# Antibody swaps against an ArnR1-like winged helix-turn-helix protein

The target is an ArnR1-like winged helix-turn-helix domain-containing protein from Nitrosopumilus sp.

Target sequence: MANPSFERKGVVKIADNLLIKLFEETKGDECESIKIDDIYSRSIISSNSKDETGLKNNVIQHLNELGDITINPKRTEISITPEGISHYKILKRIREEVK

Starting antibody, numbered sequentially along each chain: VH: EVQLVESGPGLVQPSQSLSITCTVSGFSLSRSEIHWVRQSPGKGLEWLGVIGISGDTNYNAAFISRLSITKDNSKSQVFFKMNSLQPNDTAVYYCDRSQPGGGRLIYWGQGTLVTVSA VL: DVLMTQSPLSLPVSLGDQASISCRSSQTLDKPFYQYGLEWYLQKPGQSPKLLIYKISNRAYGVPDRFSGSGSGTDFTLKISRVEAEDLGVYYCFQGYEYPFTFGGGTKLEIK

This is the structural model for those sequences.
């Protein structure tokens, strides 16, 4: 049976990629919004299964729980928060240090 | 450097239509929500509606029958139209740039006073 | 629609006093999935409203730490620990949780 911790790490990896793209596309402007479906599709490669909607919702929920994003009432658009910008900077530093 | 400037008619006769243009600069209208809010002595601050990045709108139900918000991204302009004005529609009308979700009306225009004659 | 009720309508103070403004919503504003919540705006004479507090307790950019927000459920409070002259004006609470977004009726902070 699937390990829940492993599945959560998959969600975290996609969420980190999405956050990086969100910062890059908005240039850290908290008032710039991007469609969830558009940025999610750019943040993931394997989209062959019916569970893609459930995975998307888990990724968005993860970012929202960290306070990295805000979501409009219709749940169609997101933007980055100051907390998300700080998290992005940590992610970028980690990637550069691995080199 | 983010600016929003409302341009409206000032005086409107009862039962006429109101048109206000919000001209924006310092950001991309195609990636920002624009909200409309008015302020009147009788009702205080009232949220009127929003136009999203795709041009989709959500109107306050109290105004939905007479309100239309549209935009032209290439002109950096948002257009507010409200029909059938009455004296109690006298207010300062604002356009606002916000983060989606939670309001966060960070950038306000200076507002434009619209007076509906008695 | 979510009704927002503020009290008091007028709050006379001396400079240096603490000030406390209450806001009550007709529905609970906090939900676990969405970080929507109560916001506070200040409108100084002759100016547009400006955001002070979002998500109940987060200060907006440039807002001094003498401003604090608190509350939960339907009852929310804005506190100013030491009122300064530039704090005078009308304070509005606001819910950005659901459409239509709604404001409180305002509280005028003024010198007694």
């Amino acid at each position: 049976m699937a390990n829940p911790s492993f599945e959560r790490k998959g969600v975290v990896k996609i969420a980190d990629n999405l956050l990086i793209k969100l910062f890059e596309e908005t240039k850290g402007d908290e008032c710039e919004s991007i469609k969830i479906d558009d940025i999610y599709s750019r943040s993931i490669i394997s989209s062959n299964s019916k569970d893609e909607t459930g995975l998307k919702n888990n990724v968005i929920q993860h970012l929202n729980e960290l306070g990295d994003i805000t979501i409009n009432p219709k749940r169609t658009e997101i933007s980055i928060t100051p907390e998300g910008i700080s998290h992005y900077k940590i992610l970028k530093r980690i990637r550069e240090e691995v080199k | 450097e983010v600016q929003l400037v409302e341009s409206g008619p000032g005086l409107v006769q009862p039962s006429q239509s109101l048109s206000i243009t919000c001209t924006v600069s310092g950001f991309s209208l195609s990636r920002s929500e624009i909200h409309w809010v008015r302020q009147s002595p009788g009702k205080g601050l009232e949220w009127l509606g929003v136009i999203g990045i795709s041009g989709d709108t959500n109107y306050n139900a109290a105004f939905i029958s007479r309100l239309s918000i549209t935009k032209d991204n290439s002109k950096s302009q948002v257009f507010f139209k409200m029909n059938s004005l009455q004296p109690n529609d006298t207010a300062v009308y604002y356009c606002d740039r916000s983060q989606p979700g939670g309001g966060r009306l960070i950038y306000w225009g200076q507002g434009t006073l619209v007076t509906v004659s008695a | 629609d979510v009704l927002m009720t503020q009290s008091p309508l007028s709050l006379p103070v001396s400079l240096g006093d603490q000030a406390s403004i209450s806001c009550r919503s007709s529905q609970t504003l906090d939900k676990p999935f969405y970080q929507y919540g109560l916001e506070w705006y200040l409108q100084k004479p002759g100016q547009s409203p400006k955001l002070l507090i979002y998500k109940i307790s987060n200060r907006a950019y440039g807002v001094p730490d003498r401003f604090s927000g608190s509350g939960s459920g339907t009852d929310f409070t804005l506190k100013i620990s030491r009122v300064e002259a530039e704090d005078l004006g009308v304070y509005y609470c606001f819910q950005g949780y659901e459409y239509p977004f709604t404001f409180g009726g305002g509280t005028k902070l003024e010198i007694k």

All structures, and all verdicts on whether binding rises, falls or holds, are computed rather than measured.

## Across the binding loops

What would you expect from swapping VH serine 98 to tryptophan, arginine 104 to tyrosine and isoleucine 106 to glutamine? Expect roughly unchanged binding. Position 104 loses its salt bridge to target Glu30, position 106 leaves target Cys31, and Trp98 only grazes that cysteine, as serine did. VH Gln99 shifts from target Thr70 to Glu30 and Cys31, perhaps compensating. The starting design remains the template, the best design so far.

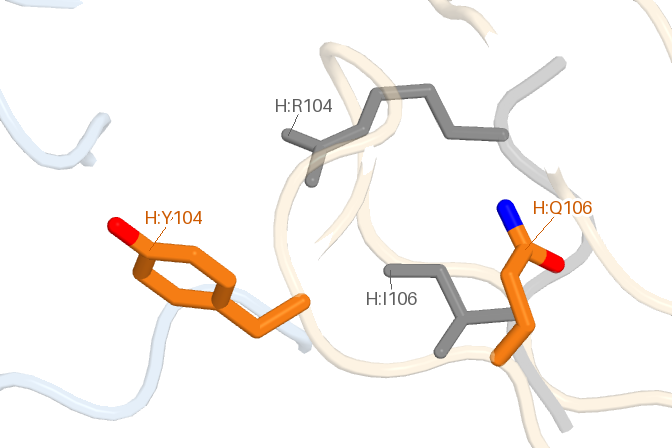
VH arginine 104 to tyrosine and isoleucine 106 to glutamine, overlaid with no target residue near enough to draw; close-ups show old side chains gray, new ones orange and target residues blue. These views use one predicted model apiece and draw its polar contacts as dashes; some don't hold up in repeat predictions, and the text doesn't count them.

How should VH serine 28 to leucine and glycine 101 to arginine, with VL tyrosine 99 to histidine, rank against the template? Far below it, with no reliable complex predicted. In the template, Ser28 brushes target Glu32, Gly101 skims target Thr70 through Pro73, and Tyr99 rests against Pro73. Arginine may not fit where glycine sits, but any of the swaps could be responsible.

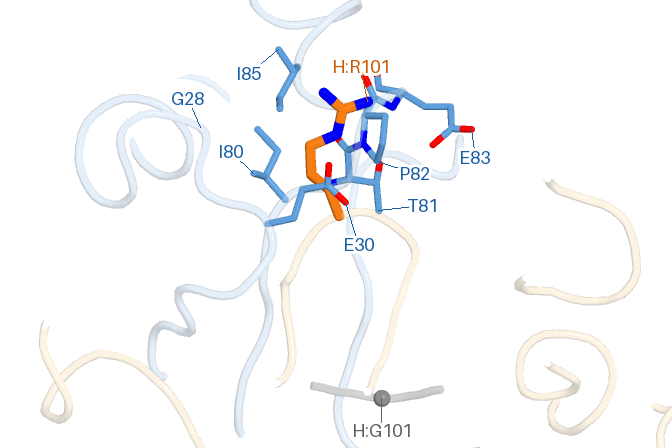
VH glycine 101 to arginine, laid onto the template's pose near target Glu30, Ile80 and Pro82.

Does swapping VH aspartate 56 to tyrosine and arginine 104 to leucine, with VL phenylalanine 33 to serine, improve binding? No, predicted binding is far worse, and the placement is uncertain. Removing Asp56 should ease repulsion from target Glu77. However, leucine cannot pair with target Glu30, and serine lacks the ring that lay against target Gln61, Ile71 and Arg75.

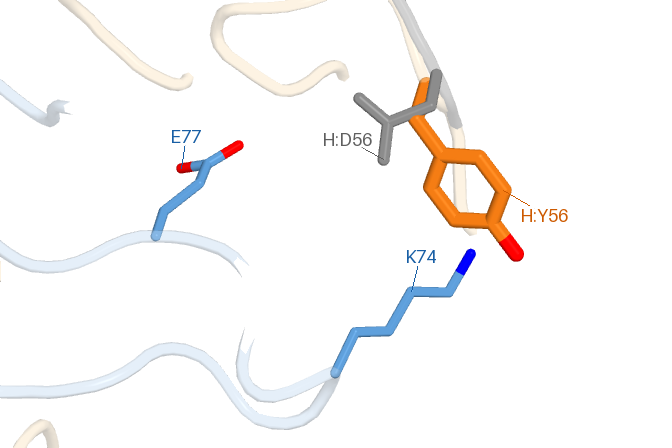
VH aspartate 56 to tyrosine, laid onto the template's pose beside target Lys74 and Glu77.

## Around the first two VH loops

What happens with VH serine 28 to threonine, arginine 31 to histidine and serine 54 to arginine? Expect much weaker binding, with no dependable pose. Arg31 hydrogen-bonded to the backbone of target Glu25 and lay along Glu32 and Ile34, a reach histidine may lack. Ser54 hydrogen-bonded to target Lys35, which arginine might repel.

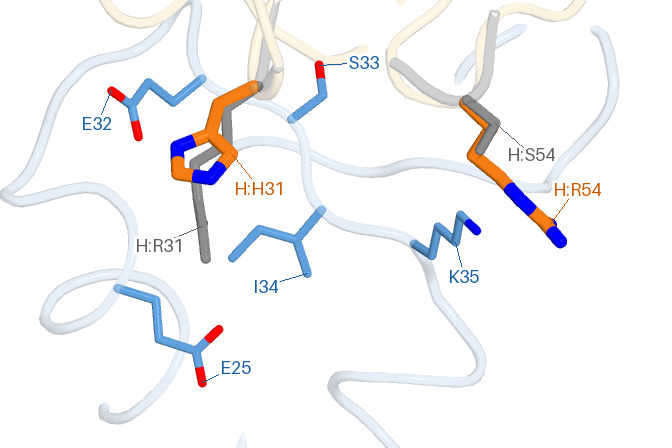
VH arginine 31 to histidine and serine 54 to arginine, laid onto the template's pose near target Glu25, Glu32 and Lys35.

Where does a variant with VH glycine 52 to alanine, isoleucine 53 to leucine and aspartate 56 to tyrosine rank? Far below the template in the prediction, without a convincing complex. All three original residues lie near target Glu77, and Ile53 also nestles against target Ser33 and Ile34. This patch may be sensitive to shape, though the round isolates no cause.

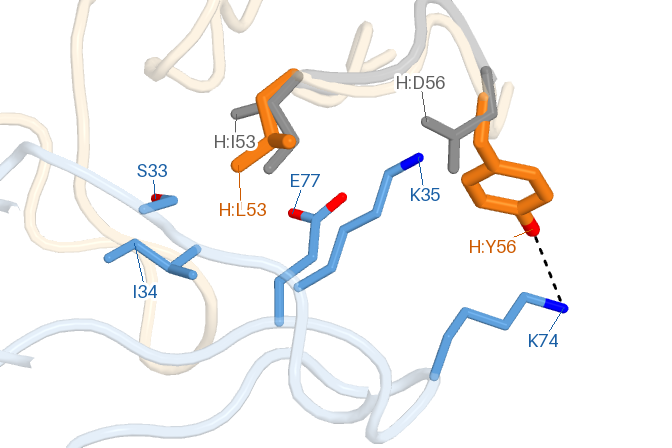
VH isoleucine 53 to leucine and aspartate 56 to tyrosine, with target Ser33, Ile34, Lys35, Lys74 and Glu77.

Do VH serine 54 to isoleucine and VL tyrosine 54 to lysine help? No, computed binding drops sharply and no trustworthy pose emerges. Isoleucine cannot keep serine's hydrogen bond to target Lys35. The framework tyrosine only brushed target Pro82 and Glu83, so its share of the loss is unclear.

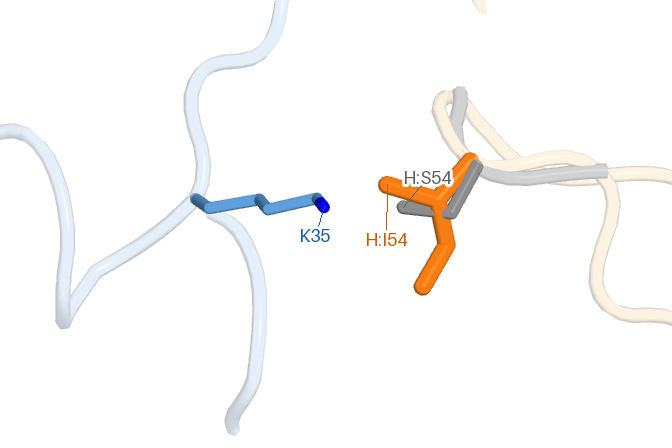
VH serine 54 to isoleucine, laid onto the template's pose beside target Lys35.

## The third VH loop and the target's strands

What should VH glutamine 99 to threonine do? Expect stronger binding. Glutamine hydrogen-bonded to target Thr70, whereas threonine sits against both Thr70 and Glu30. VH Pro100 loses its backbone bond to Thr70, while VL Gln35 gains one to the backbone of target Ile69. The shorter, branched side chain may fit this space better, and the variant becomes the template.

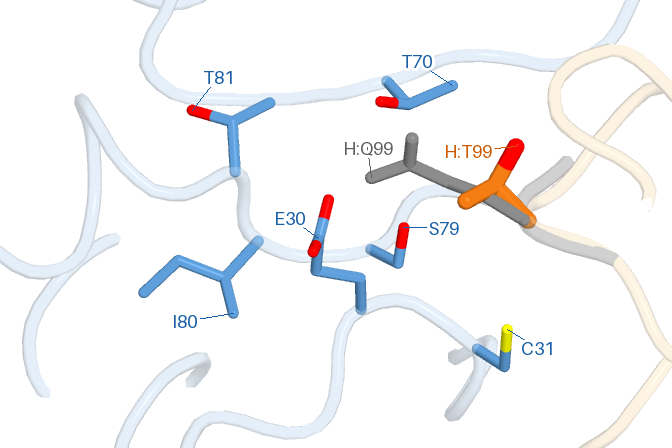
VH glutamine 99 to threonine, among target Glu30, Cys31, Thr70 and Ser79.

How does VH proline 100 to alanine rank? Above the template, by prediction. Proline touched target Thr70, Asn72 and the Glu77 to Ser79 stretch. Alanine keeps that stretch and hydrogen-bonds through its backbone to Thr70 and Ser79. Unlike proline, it has an amide hydrogen to donate, which plausibly suits these polar strand residues. The swap is kept.

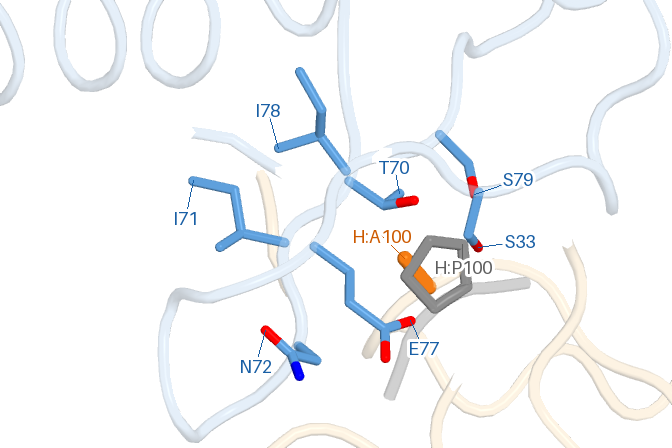
VH proline 100 to alanine, beside target Thr70, Asn72, Glu77, Ile78 and Ser79.

## The loops surrounding the center

Do VH glutamate 33 to tryptophan and VL tyrosine 34 to leucine improve binding? Yes, predicted binding goes up. Glu33 pressed a negative charge against target Glu77, while tryptophan offers it a ring and a hydrogen bond. VH Asp56 also gains a salt bridge to target Lys74, and VL position 34 remains marginal. Relieved repulsion is a likely reason, though neither swap is tested alone. Both enter the template.

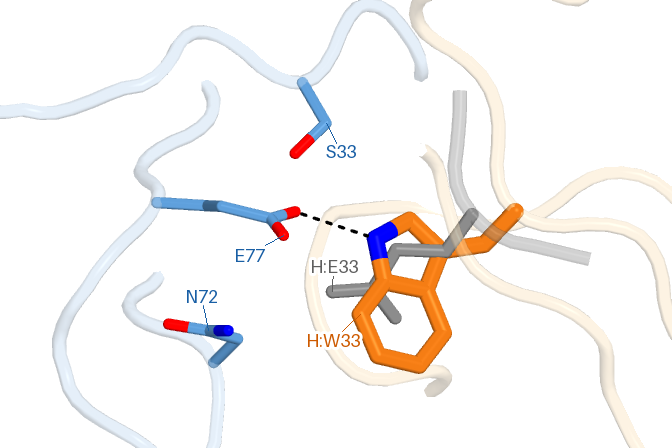
VH glutamate 33 to tryptophan, with target Ser33, Asn72 and Glu77.

What would you expect from VH arginine 31 to asparagine and glycine 101 to serine, with VL leucine 34 to asparagine? Weaker binding, most likely. Asn31 retains the backbone bond to target Ser33 but trades a salt bridge with Glu32 for a neutral hydrogen bond. The other positions touch little before or after, so the lost charge is a reasonable suspect.

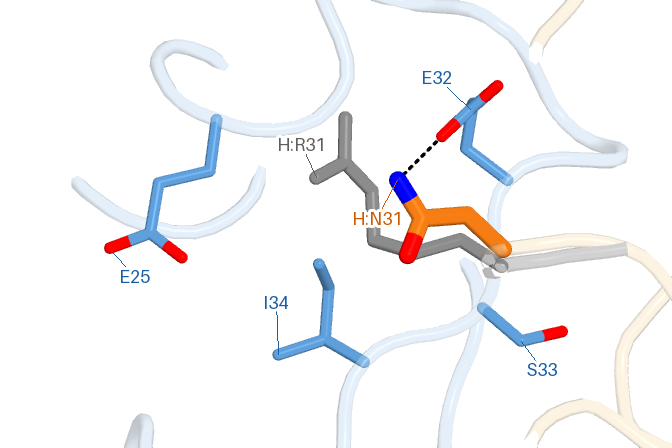
VH arginine 31 to asparagine, near target Glu25, Glu32, Ser33 and Ile34.

How should VH arginine 104 to methionine and tyrosine 107 to histidine, with VL tyrosine 54 to leucine, rank? Far below the template, as modelled. Methionine gives up arginine's bonds to target Glu30 and Thr70, histidine only grazes target Cys31, and leucine leaves target Pro82. Neighboring supports weaken together, which may explain the size of the drop.

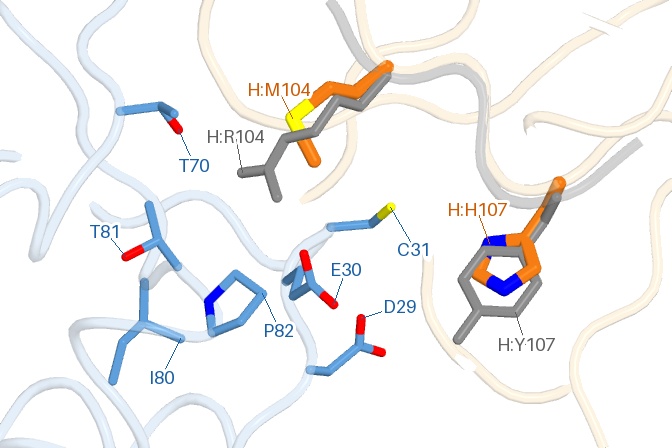
VH arginine 104 to methionine and tyrosine 107 to histidine, near target Glu30, Cys31, Thr70 and Pro82.

Does VH isoleucine 53 to tyrosine strengthen binding? No, it is predicted to bind far worse. Tyrosine keeps isoleucine's contacts with target Lys35 and Glu77, adds Ser33 and hydrogen-bonds to the Lys35 backbone. These contacts do not explain the loss. Together with the earlier leucine variant, the result hints that isoleucine's particular shape matters.

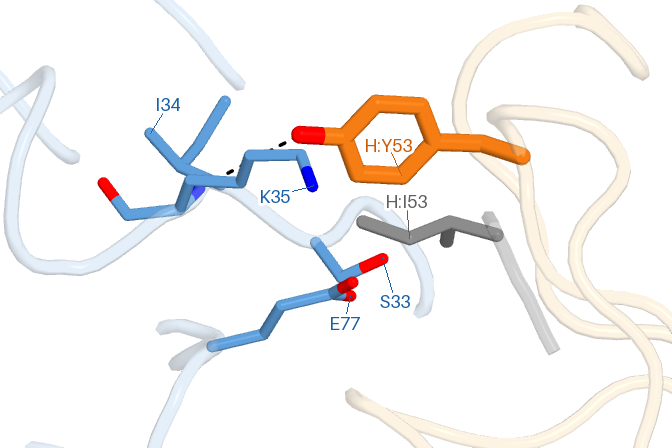
VH isoleucine 53 to tyrosine, against target Ser33, Ile34, Lys35 and Glu77.

What follows from VH arginine 104 to tyrosine and isoleucine 106 to proline? Expect about the same binding. Tyrosine replaces the salt bridge to target Glu30 with a hydrogen bond and lies against Glu30, Cys31 and Pro82. Proline keeps Cys31 but loses Glu30. The new packing may offset the lost charge, and the template stays.

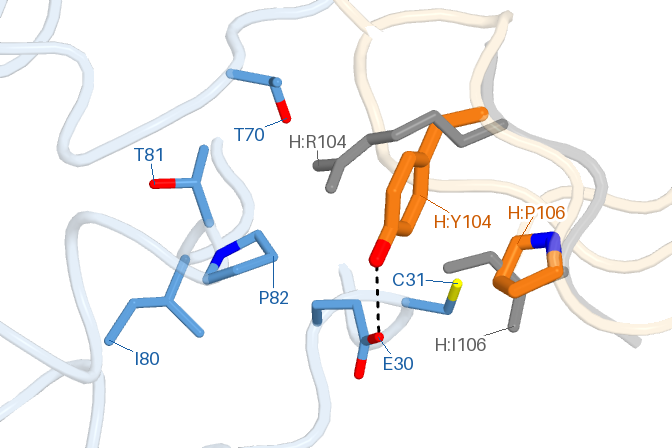
VH arginine 104 to tyrosine and isoleucine 106 to proline, with target Glu30, Cys31, Thr70 and Pro82.

## The edges of the interface

Where does VL tyrosine 36 to glycine rank? Level with the template in the prediction, so it is not kept. The contact with target Thr70 disappears, while VH Arg31 regains a bond to the target Glu25 backbone and VH Trp33 reaches target Asn72. The tyrosine ring appears dispensable.

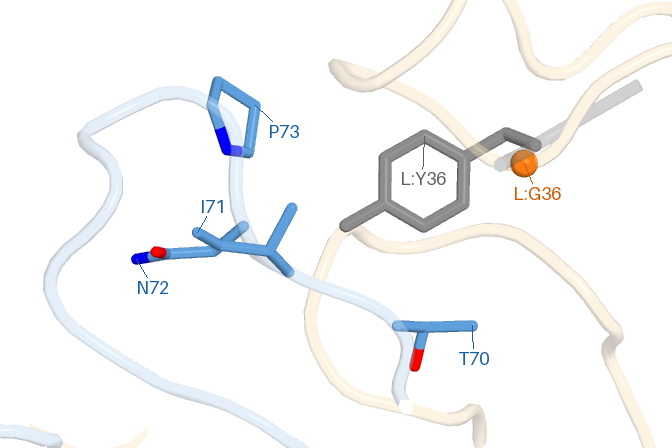
VL tyrosine 36 to glycine, beside target Thr70 through Pro73.

Do VH phenylalanine 27 to lysine and isoleucine 53 to tyrosine help? No, modelled binding is much worse. Phe27 only brushed target Glu32, whereas lysine forms a salt bridge with target Asp29. Tyr53 spreads across target Ser33, Ile34, Lys35 and Glu77. Since that swap alone causes a large drop, it probably does so here too, leaving the lysine's value unknown.

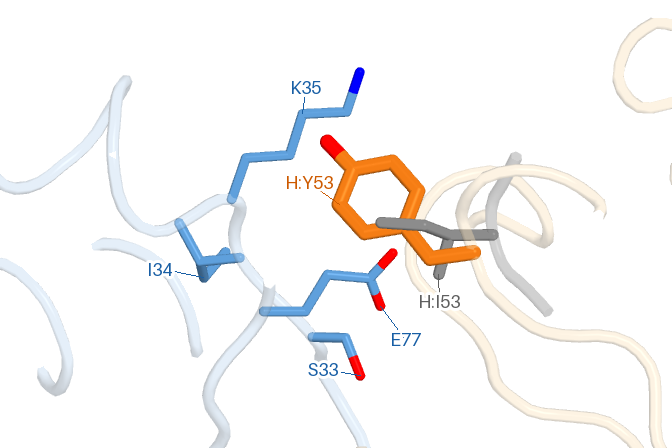
VH isoleucine 53 to tyrosine, with target Ser33, Ile34, Lys35 and Glu77.

What would VH aspartate 56 to glutamate do? Expect little change in binding. The longer acid loses the salt bridge to target Lys74, and VL Gln35 gains contact with target Ile71. That bridge may be worth little, as is common for exposed charge pairs. The template keeps aspartate.

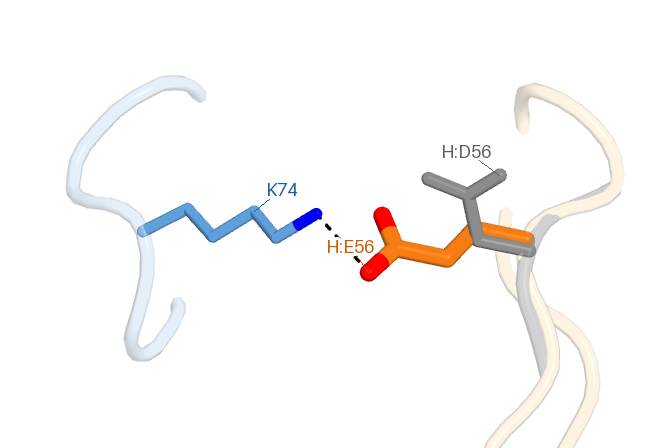
VH aspartate 56 to glutamate, near target Lys74.

How should VH arginine 104 to tyrosine, with VL tyrosine 36 to arginine and glutamate 98 to glutamine, rank? Above the template in computed binding. Tyr104 again hydrogen-bonds to target Glu30 and rests against Pro82. Arg36 exchanges packing on target Thr70 for a hydrogen bond to the Ile71 backbone. Position 98 has no lasting contact either way, though removing its charge might suit this acidic surface. Earlier Tyr104 variants only drew level, so the VL swaps may matter, but none can be credited alone. All three are carried forward.

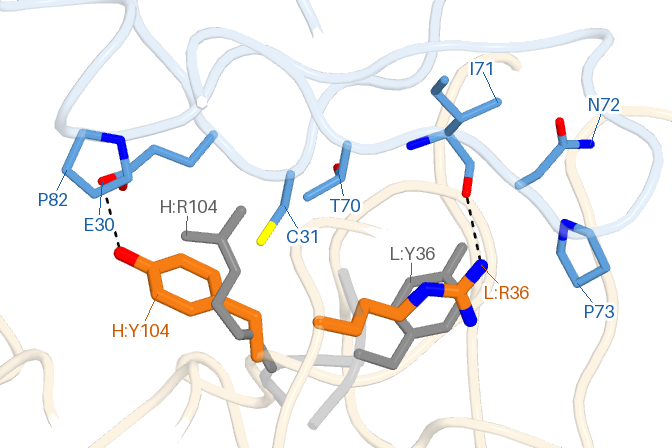
VH arginine 104 to tyrosine and VL tyrosine 36 to arginine, with target Glu30, Thr70, Ile71 and Pro82.

Does VL leucine 34 to threonine improve binding? No, predicted binding stays about the same. Neither side chain holds onto the target. Neighboring VL Phe33 and Gln35 gain contacts with target Glu65 and Thr70, while VH Thr99 loses its hydrogen bonds. Leucine stays.

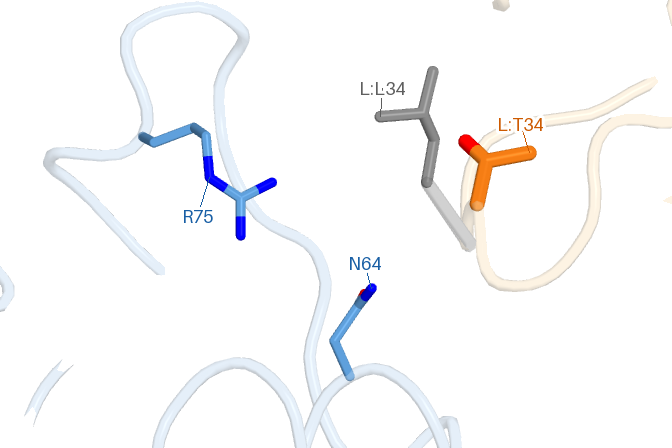
VL leucine 34 to threonine, near target Asn64 and Arg75.

## What this target wants

The best design carries VH Trp33, Thr99, Ala100 and Tyr104, with VL Leu34, Arg36 and Gln98. It is predicted to bind far better than the start, with a confidently modelled interface.

Its sequence: VH: EVQLVESGPGLVQPSQSLSITCTVSGFSLSRSWIHWVRQSPGKGLEWLGVIGISGDTNYNAAFISRLSITKDNSKSQVFFKMNSLQPNDTAVYYCDRSTAGGGYLIYWGQGTLVTVSA VL: DVLMTQSPLSLPVSLGDQASISCRSSQTLDKPFLQRGLEWYLQKPGQSPKLLIYKISNRAYGVPDRFSGSGSGTDFTLKISRVEAEDLGVYYCFQGYQYPFTFGGGTKLEIK

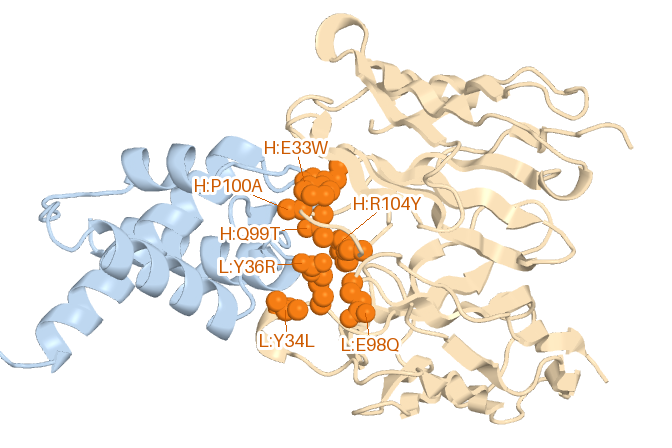
The whole final complex, with the target pale blue, the binder pale orange and the changed side chains as orange spheres.

The predictions favor small residues at VH 99 and 100: threonine to hydrogen-bond with target Thr70 and Ser79, and alanine to offer its backbone. These are the improvements shown by single swaps. Facing target Glu77, they favor a neutral hydrogen-bond donor such as tryptophan at VH 33, alongside isoleucine at VH 53.

The target's acidic Glu25, Asp29 and Glu32 are met by VH Arg31 and Arg97. Target Glu30 accepts arginine or tyrosine at VH 104, while VH Ile106 and Tyr107 cover Cys31. On VL, Phe33, Gln35 and Arg36 engage target Asn64 and Ile71, and Tyr54 covers Pro82 and Glu83. VL 34 and 36 tolerate some variety.

The predictions argue most clearly against tyrosine at VH 53. More tentatively, because the swaps came in groups, they discourage an acid at VH 33, losing arginine at VH 31, replacing VH Ser54, Gly101 or VL Tyr54, and putting a purely hydrophobic side chain at VH 104.